Fitting a nanobody to a SnoaL-like protein

A surface that mixes acidic and oily side chains poses an awkward chemical problem. Covering the oily groups is generally favorable, but pulling water away from a neighboring carboxylate has a cost. A nanobody faced that mixture at a largely helical site on its target, a bacterial SnoaL-like domain-containing protein. All structures and binding effects described here came from computation rather than measurement.

Target sequence: MTPFDDPQAELAWMFLQSLCEGGDLDEGFALLSNDFTYWSIVTRTELDKKTFRRAVERRKQVFEVNIELIRCVNEGETVVVEGHCDGVSADRTRYDSPFVCIFETRDGMIISLREYSDTQSLAEVYPVACATPGRC

Starting nanobody: QVQLVESGGGLVRTGGSLRLSCAASGSIFSNYLYKWYRQAPGLQREWIATIMTSGFIVYASSVEGRFTGSRENEETVYLYLNNLEPEDTAVYYCEVHDSRLNLRYWGQGTQVTVSS

Predicted structure:
């Protein structure tokens, strides 16, 4: 059985891919509920759907990233994706960070995302490229 | 390799309906996603719908409620276009995407023209 036999896992991974190089943000954001919220350990700030989209758009203007799936597990409507993100920042520094994303889903939609990554590595690579409000 | 053929386009009046088909051949696997896009002259390609392996379908807001996708089997998907308007005039494309390996295959498209 592949992780994509589970609709919630497929939904989560499809959303993450939409944020990466070659992804389509209209497609990705169509997977999110209107009351969607995003939280990141880097900023410790909760964003609504509209604000999160603007942050992603700004990041994509500065650099692109790619992700690899390590594993995906879910329990009911909660999906946990462990992966690895890489890219090249505007100053040509290679970015290489593992991540864990915790998704809540409801009725075939993503209603929240909490993102955990290496805050020290991200701050060192992303000072000017961070698209989220605050530091990153 | 995967080959895709879209069909079902044509000329219709405002308010009319069409059914587009996408037939895939070659090395088709059950984990492939089917997507519909369209491109009007002079504009960027616009995402319309994604048919997930689970059968769940996500639509762009511009067409939700008017367009309906379906998957007949691993090799054939449809897009039903209802209540068509002149702004729906475009070449419609089918894409097969293995998102895990990031492999994408496109067809040549089928023209939809909506007249007043």
């Amino acid at each position: 059985m592949t992780p994509f036999d589970d609709p919630q896992a497929e939904l989560a991974w499809m959303f993450l891919q939409s944020l990466c190089e070659g992804g389509d943000l209209d497609e990705g954001f169509a997977l999110l509920s209107n009351d969607f919220t995003y939280w990141s350990i880097v900023t410790r700030t909760e964003l609504d759907k509209k604000t999160f989209r603007r942050a992603v758009e700004r990041r994509k203007q500065v650099f692109e990233v790619n992700i690899e799936l390590i594993r995906c597990v879910n329990e009911g409507e909660t999906v946990v994706v462990e992966g690895h993100c890489d890219g090249v920042s505007a100053d040509r520094t290679r970015y290489d960070s593992p991540f864990v994303c915790i998704f809540e889903t409801r009725d075939g939609m993503i209603i929240s995302l909490r993102e955990y990554s290496d805050t020290q590595s991200l701050a060192e690579v992303y000072p000017v490229a961070c698209a989220t409000p605050g530091r990153c | 390799q995967v080959q895709l053929v879209e069909s079902g386009g044509g000329l219709v009046r405002t308010g009319g309906s069409l059914r587009l088909s996408c037939a895939a051949s070659g090395s088709i696997f059950s984990n492939y996603l089917y997507k519909w896009y369209r491109q009007a002259p002079g504009l960027q390609r616009e995402w319309i719908a994604t048919i997930m392996t689970s059968g769940f379908i996500v639509y762009a807001s511009s067409v939700e409620g008017r367009f309906t996708g379906s998957r007949e089997n691993e090799e054939t998907v449809y897009l039903y276009l209802n209540n068509l308007e002149p702004e729906d005039t475009a070449v419609y494309y089918c894409e097969v995407h293995d998102s895990r390996l990031n492999l994408r295959y496109w067809g040549q498209g089928t023209q939809v023209t909506v007249s007043s």

Residues are numbered sequentially along each chain, not by an antibody scheme. At the start, the binder's K35 in CDR1 formed a salt bridge with target E27, and its framework residue W47 rested against target D26, E27 and A30. CDR2 lay along target P7, E10, L11 and M14, while CDR3 reached target P3, F4 and Q17. A script chose the binder mutations, and each variant was built from and compared with the best design so far, called the template.

The first variant, K35H with M52H and S99L, amounted to a large downgrade in predicted binding. In the template, K35 had paired with target E27, M52 had nestled against target E10, L11 and M14, and S99 had made a backbone hydrogen bond to target Q17. The variant could not be placed reliably, so its contacts were unknown. Histidine is shorter than lysine and usually neutral, which made a lost salt bridge one plausible cause.

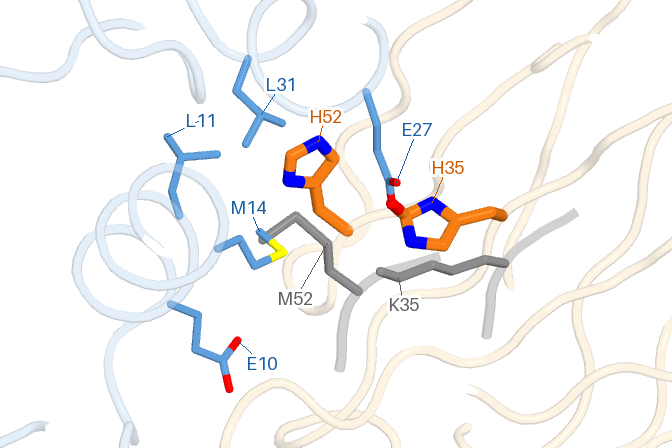
M52H and K35H near target E10, M14 and E27, with old side chains in gray, new ones in orange and target residues in blue. Here and below, any dashes link polar atoms that lie close in one sampled model; the text counts only contacts that most of the models share.

L33E, K35M and T50P, compared with the template, produced much looser predicted binding, and no dependable structure emerged. The mutations put an acid where leucine had covered target M14, and removed both the charge and the hydroxyl that had partnered target E27. Any of these could have hurt on an acidic surface.

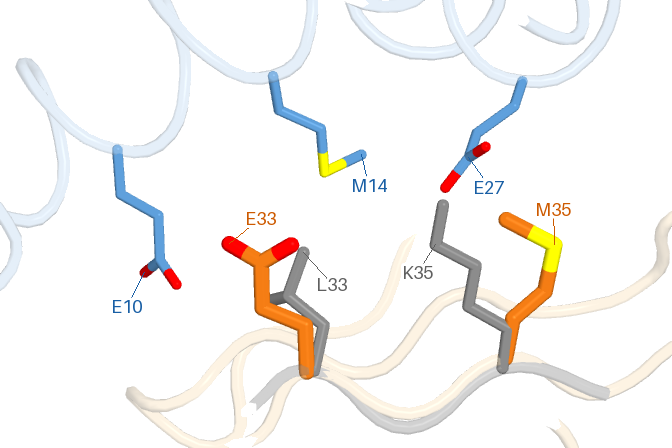
K35M and L33E laid onto the template's pose, near target E10, M14 and E27.

The form carrying L33N, T53I and R100P was predicted to grip the target far more tightly, and it became the template. N33 only grazed target E10 and M14. I53 gave up threonine's side-chain hydrogen bond to target E10 but kept the backbone one, and P100 rested on target M1, whereas arginine had lain against P3 and F4. Nearby, binder S54 and S99 gained hydrogen bonds to target E10 and Q17, respectively. The loops may have settled into a better fit, though no single mutation could be credited.

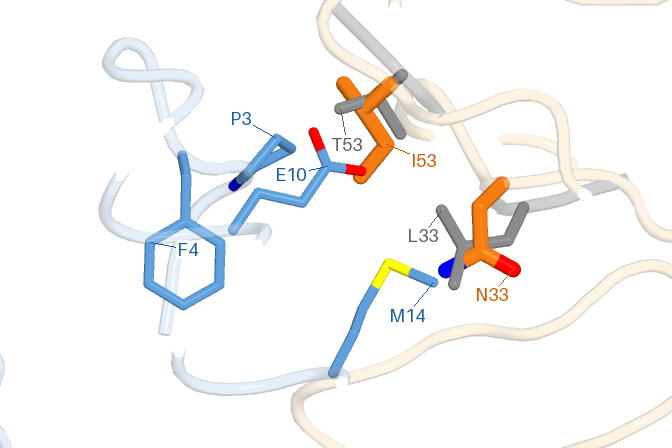
T53I and L33N with target P3, F4, E10 and M14.

For V58M, S99D and P100M, predicted binding headed sharply downward. V58 in CDR2 had covered target A30 and L31, while in CDR3, S99 had hydrogen-bonded to target W13 and Q17 and P100 had touched target M1. The new arrangement was too uncertain to read, but an extra carboxylate may have been unwelcome on this acidic face.

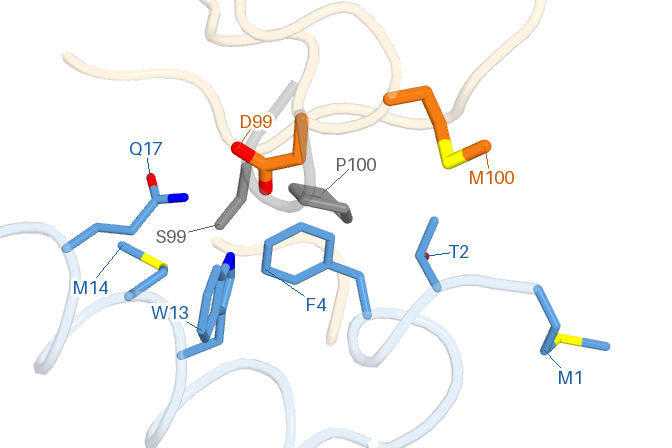
S99D and P100M with target M1, F4, W13 and Q17.

Three CDR2 mutations, I53T, S54N and F56A, added up to a downgrade in modelled binding. The restored threonine bonded to target E10 through its side chain, but the backbone bond disappeared. N54 lost both of serine's bonds to that glutamate and merely brushed target P7, and alanine gave up phenylalanine's contact with target G108. A new contact between binder P100 and target P3 apparently could not make up for the looser hold of CDR2.

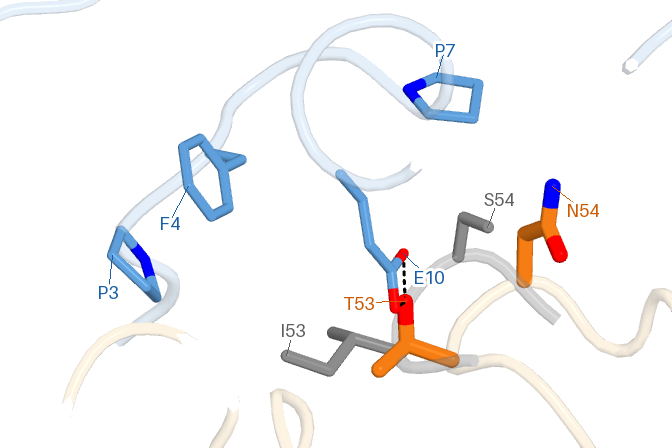
I53T and S54N with target P3, F4, P7 and E10.

I53F, S54Y and Y59H together gave much weaker computed binding than the template. The rings at 53 and 54 still lay against target E10 and P7, respectively, but every hydrogen bond from these positions to E10 vanished, as did binder M52's contact with it. H59, like the tyrosine before it, only skimmed target A30. Although binder N33 picked up a bond to target E10, the bulky pair seemed to have disturbed the loop around that acid.

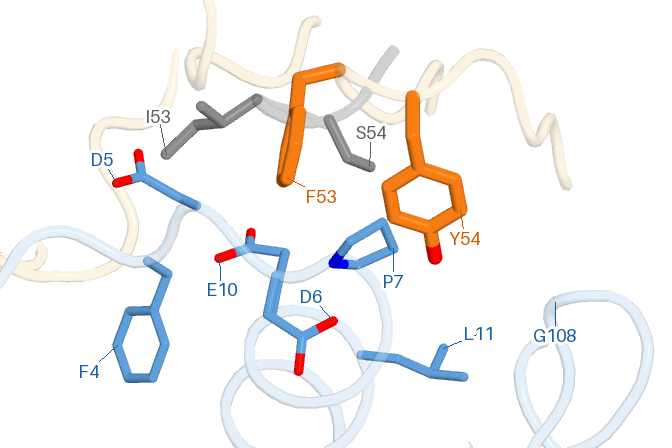
I53F and S54Y with target F4, P7, E10 and L11.

The M52R form was expected to hold the target far less tightly. Arginine kept methionine's contacts with target L11 and M14, and even added a salt bridge to target E10 and a hydrogen bond to the backbone of target P7. Elsewhere, binder W47 reached target D24, while binder F56 left target G108. These contacts did not explain so large a loss. Perhaps burying a charge beside oily residues cost more than the salt bridge repaid.

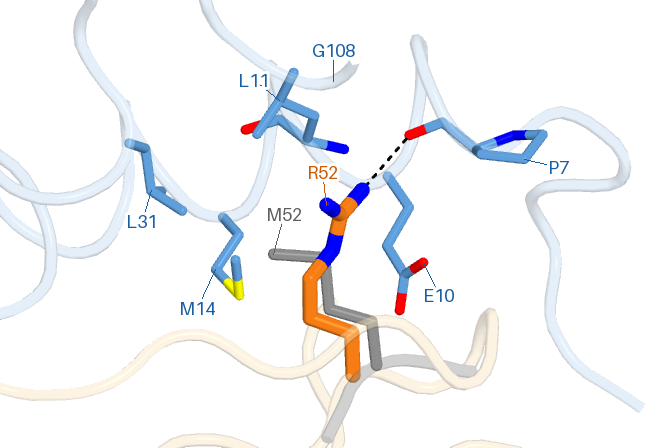
M52R with target P7, E10, L11 and M14.

With S54G, Y59N and N102Y, predicted binding fell steeply, and the binder had no trustworthy placement. Y59 and the CDR3 residue N102 had made only glancing contact with target A30 and Q17, respectively. S54 had more to lose, since it sat on target P7 and bonded twice to target E10. Glycine's missing hydroxyl and greater flexibility made it a reasonable suspect, though an unproven one.

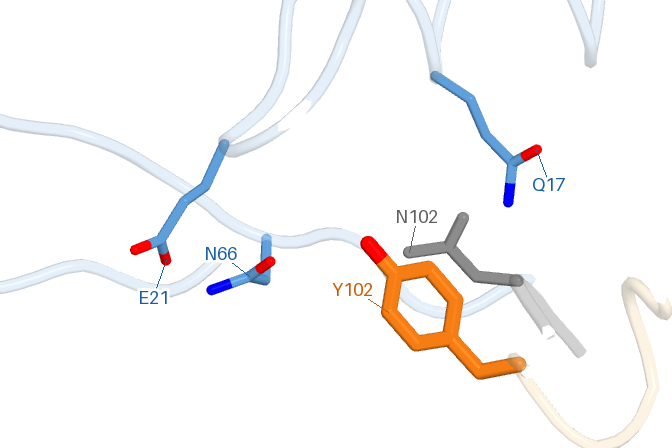
N102Y laid onto the template's pose, near target Q17, E21 and N66.

S54P, F56V and S99R were a severe downgrade in computed binding, again without a reliable structure. Proline has neither serine's hydroxyl nor a backbone NH to offer target E10. Valine shortened the side chain that had reached target G108, and arginine put a long, charged group where a small serine had bonded to target W13 and Q17. Their effects could not be separated.

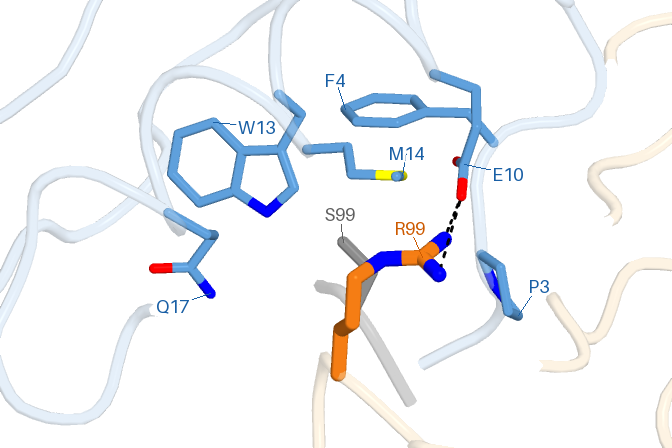
S99R with target F4, W13, M14 and Q17.

M52P alone produced tighter predicted binding and was carried forward into the template. Proline touched only target M14, giving up methionine's contacts with E10 and L11. However, binder G55 gained a backbone hydrogen bond to target E10, and binder S99 gained a hydrogen bond to target W13. Because proline restricts the backbone, it may have held CDR2 in a shape better suited to the glutamate.

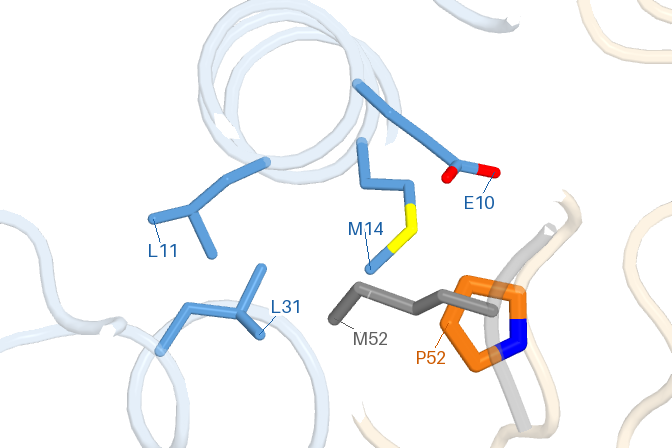
M52P with target E10, L11, M14 and L31.

The L101H form was modelled as gripping the target about as tightly as the template, and it was not kept. Neither side chain at this CDR3 position made a lasting contact with the target, which probably explained the indifference. A new hydrogen bond from binder N102 to target N66 brought no evident benefit.

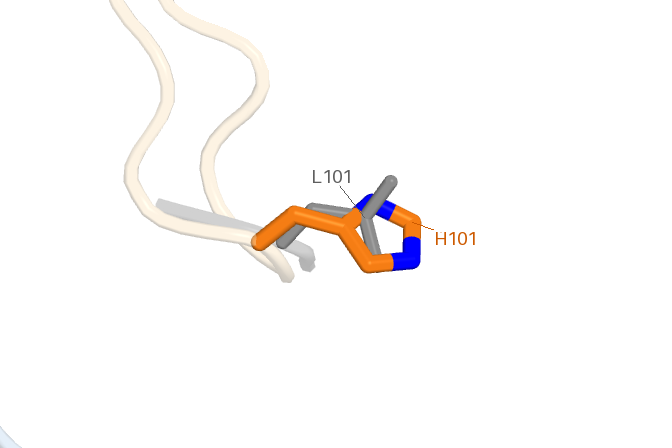
L101H, with no target residue close enough to be drawn.

For Y32L, G55S and S99F, predicted binding stayed roughly level, leaving the template unchanged. Position 32 in CDR1 had no stable contact before or after. S55 kept glycine's backbone bond to target E10 and added contact with target P7. F99 exchanged serine's hydrogen bonds for packing against target F4, W13, M14 and Q17. Gains and losses may have cancelled.

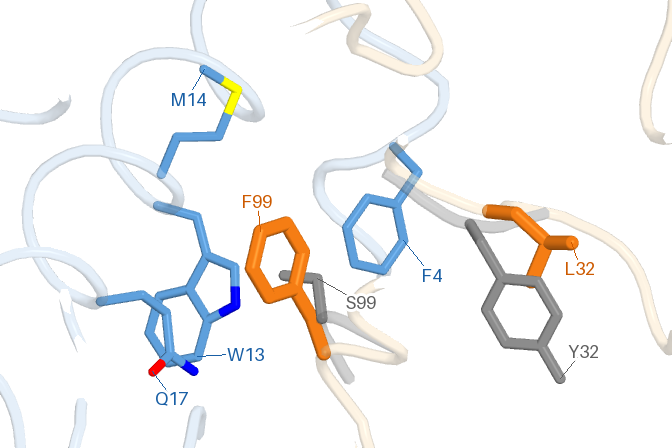
S99F and Y32L with target F4, W13, M14 and Q17.

S99F by itself was a downgrade in predicted binding. The ring lay against target F4, W13 and Q17, but serine's hydrogen bonds to the latter two were gone, and binder P100 lost the contact it had by then made with target F4. The added packing apparently did not cover those losses. This also suggested that a companion mutation had compensated in the previous variant, perhaps G55S.

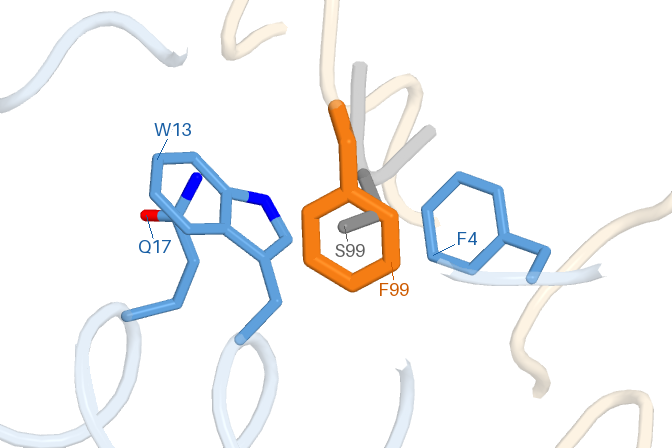
S99F with target F4, W13 and Q17.

I53T, V58T and H97N yielded far looser modelled binding, with no credible placement. In the template, I53 had touched target F4 and made a backbone bond to E10, V58 had covered target A30 and L31, and H97 in CDR3 had hydrogen-bonded to target Q17. Making two oily contacts more polar might have hurt, as might altering the glutamine's partner.

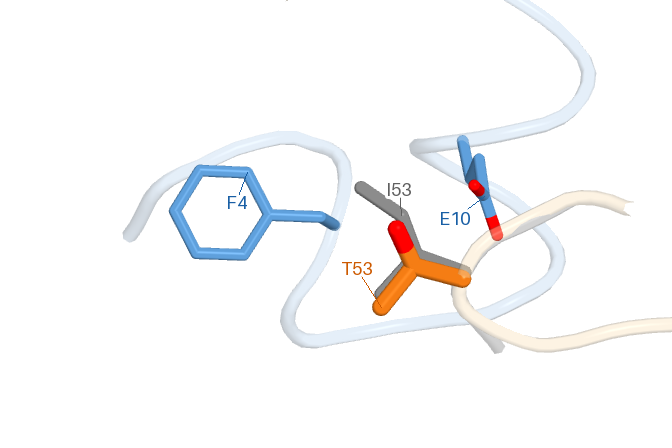
I53T laid onto the template's pose, near target F4 and E10.

The form with G55F, V58F and S99Y was predicted to grip more tightly, and all three mutations entered the template. F55 kept the backbone bond to target E10 and spread its ring across target P7, E10, L11, M14, L31 and G108, where glycine had offered no side chain. F58 retained valine's contacts with target A30 and L31 and added M14 and E27. Y99 traded serine's hydrogen bonds for packing against target F4, W13 and Q17, and binder R104 reached target G22. Fuller coverage of the oily patch was a likely reason for the gain, though none of these mutations was tested alone.

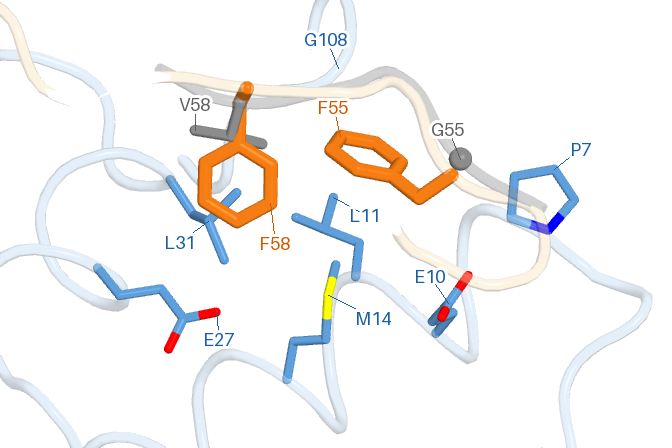
G55F and V58F with target P7, L11, M14, E27 and L31.

With T50S, F55Y and Y99D, expected binding turned sharply downward, and the new contacts could not be established. Serine removed a methyl group from the residue that had bonded to target E27. Tyrosine added a hydroxyl to a ring in largely oily surroundings, and aspartate replaced the ring lying on target F4, W13 and Q17 with a negative charge. Either of the last two might have been costly to bury.

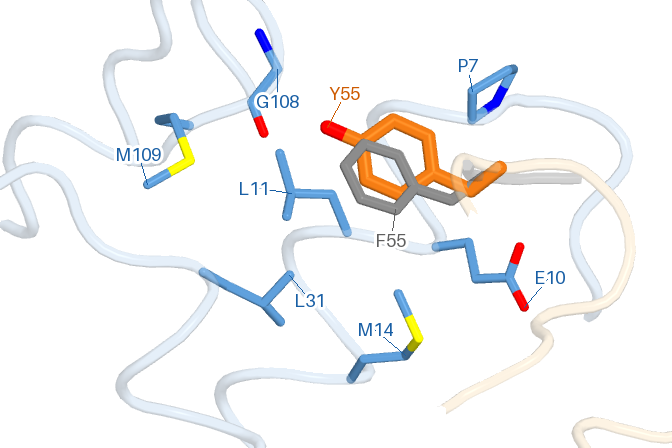
F55Y laid onto the template's pose, near target P7, L11, M14, L31 and G108.

S54D counted as a downgrade in computed binding. Aspartate kept the contact with target P7 and the backbone bond to target E10, but lost serine's other hydrogen bonds, to E10 and to the backbone of target F4. It also set a negative charge close to the glutamate. Swapping a hydrogen-bond donor for a repelling group most likely caused the decline.

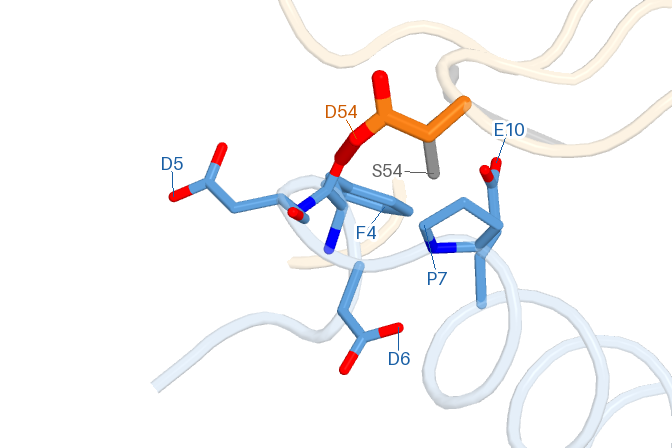
S54D with target F4, D6, P7 and E10.

T50K, set against the template, produced much looser predicted binding. Threonine had hydrogen-bonded to target E27, and although lysine could in principle pair with that acid, no reliable complex emerged. Binder K35 already partnered the same glutamate, so a second long, positive side chain may have crowded the site.

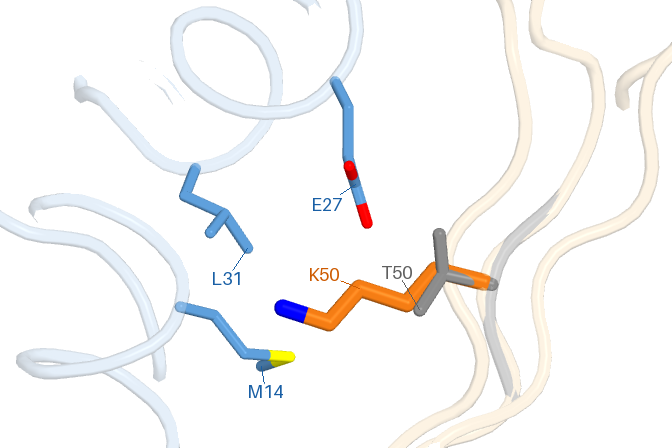
T50K laid onto the template's pose, near target M14, E27 and L31.

The best design overall carried L33N, M52P, T53I, G55F, V58F, S99Y and R100P. It was predicted to bind far better than the starting nanobody, and its interface was modelled with confidence.

Final nanobody: QVQLVESGGGLVRTGGSLRLSCAASGSIFSNYNYKWYRQAPGLQREWIATIPISFFIFYASSVEGRFTGSRENEETVYLYLNNLEPEDTAVYYCEVHDYPLNLRYWGQGTQVTVSS

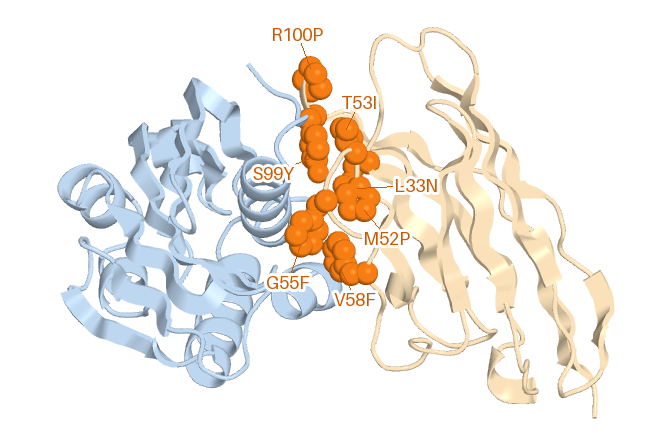
The whole final complex, with the target in pale blue, the binder in pale orange and side chains that differ from the start as orange spheres.

Taken together, the predictions favored a binder that satisfied two target glutamates and covered the oily surface beside them. Target E27 was served by a positive charge at binder K35 and a small hydroxyl side chain at T50, with W47 packed alongside. Target E10 took backbone hydrogen bonds from binder positions 53 to 55 and another bond from the S54 hydroxyl, an arrangement that proline at 52 appeared to support.

Phenylalanines at binder positions 55 and 58 covered the patch around target L11, M14 and L31, while Y99 lay against target F4, W13 and Q17. Those rings were favored as a set, and phenylalanine at 99 alone was worse than serine. The clearest things to avoid were an acid at binder position 54 and long, positive side chains at 50 or 52, despite the glutamates nearby. Replacing K35, putting other residues in place of S54 or introducing aspartate at 99 also went with weaker predicted binding, though always in the company of other mutations.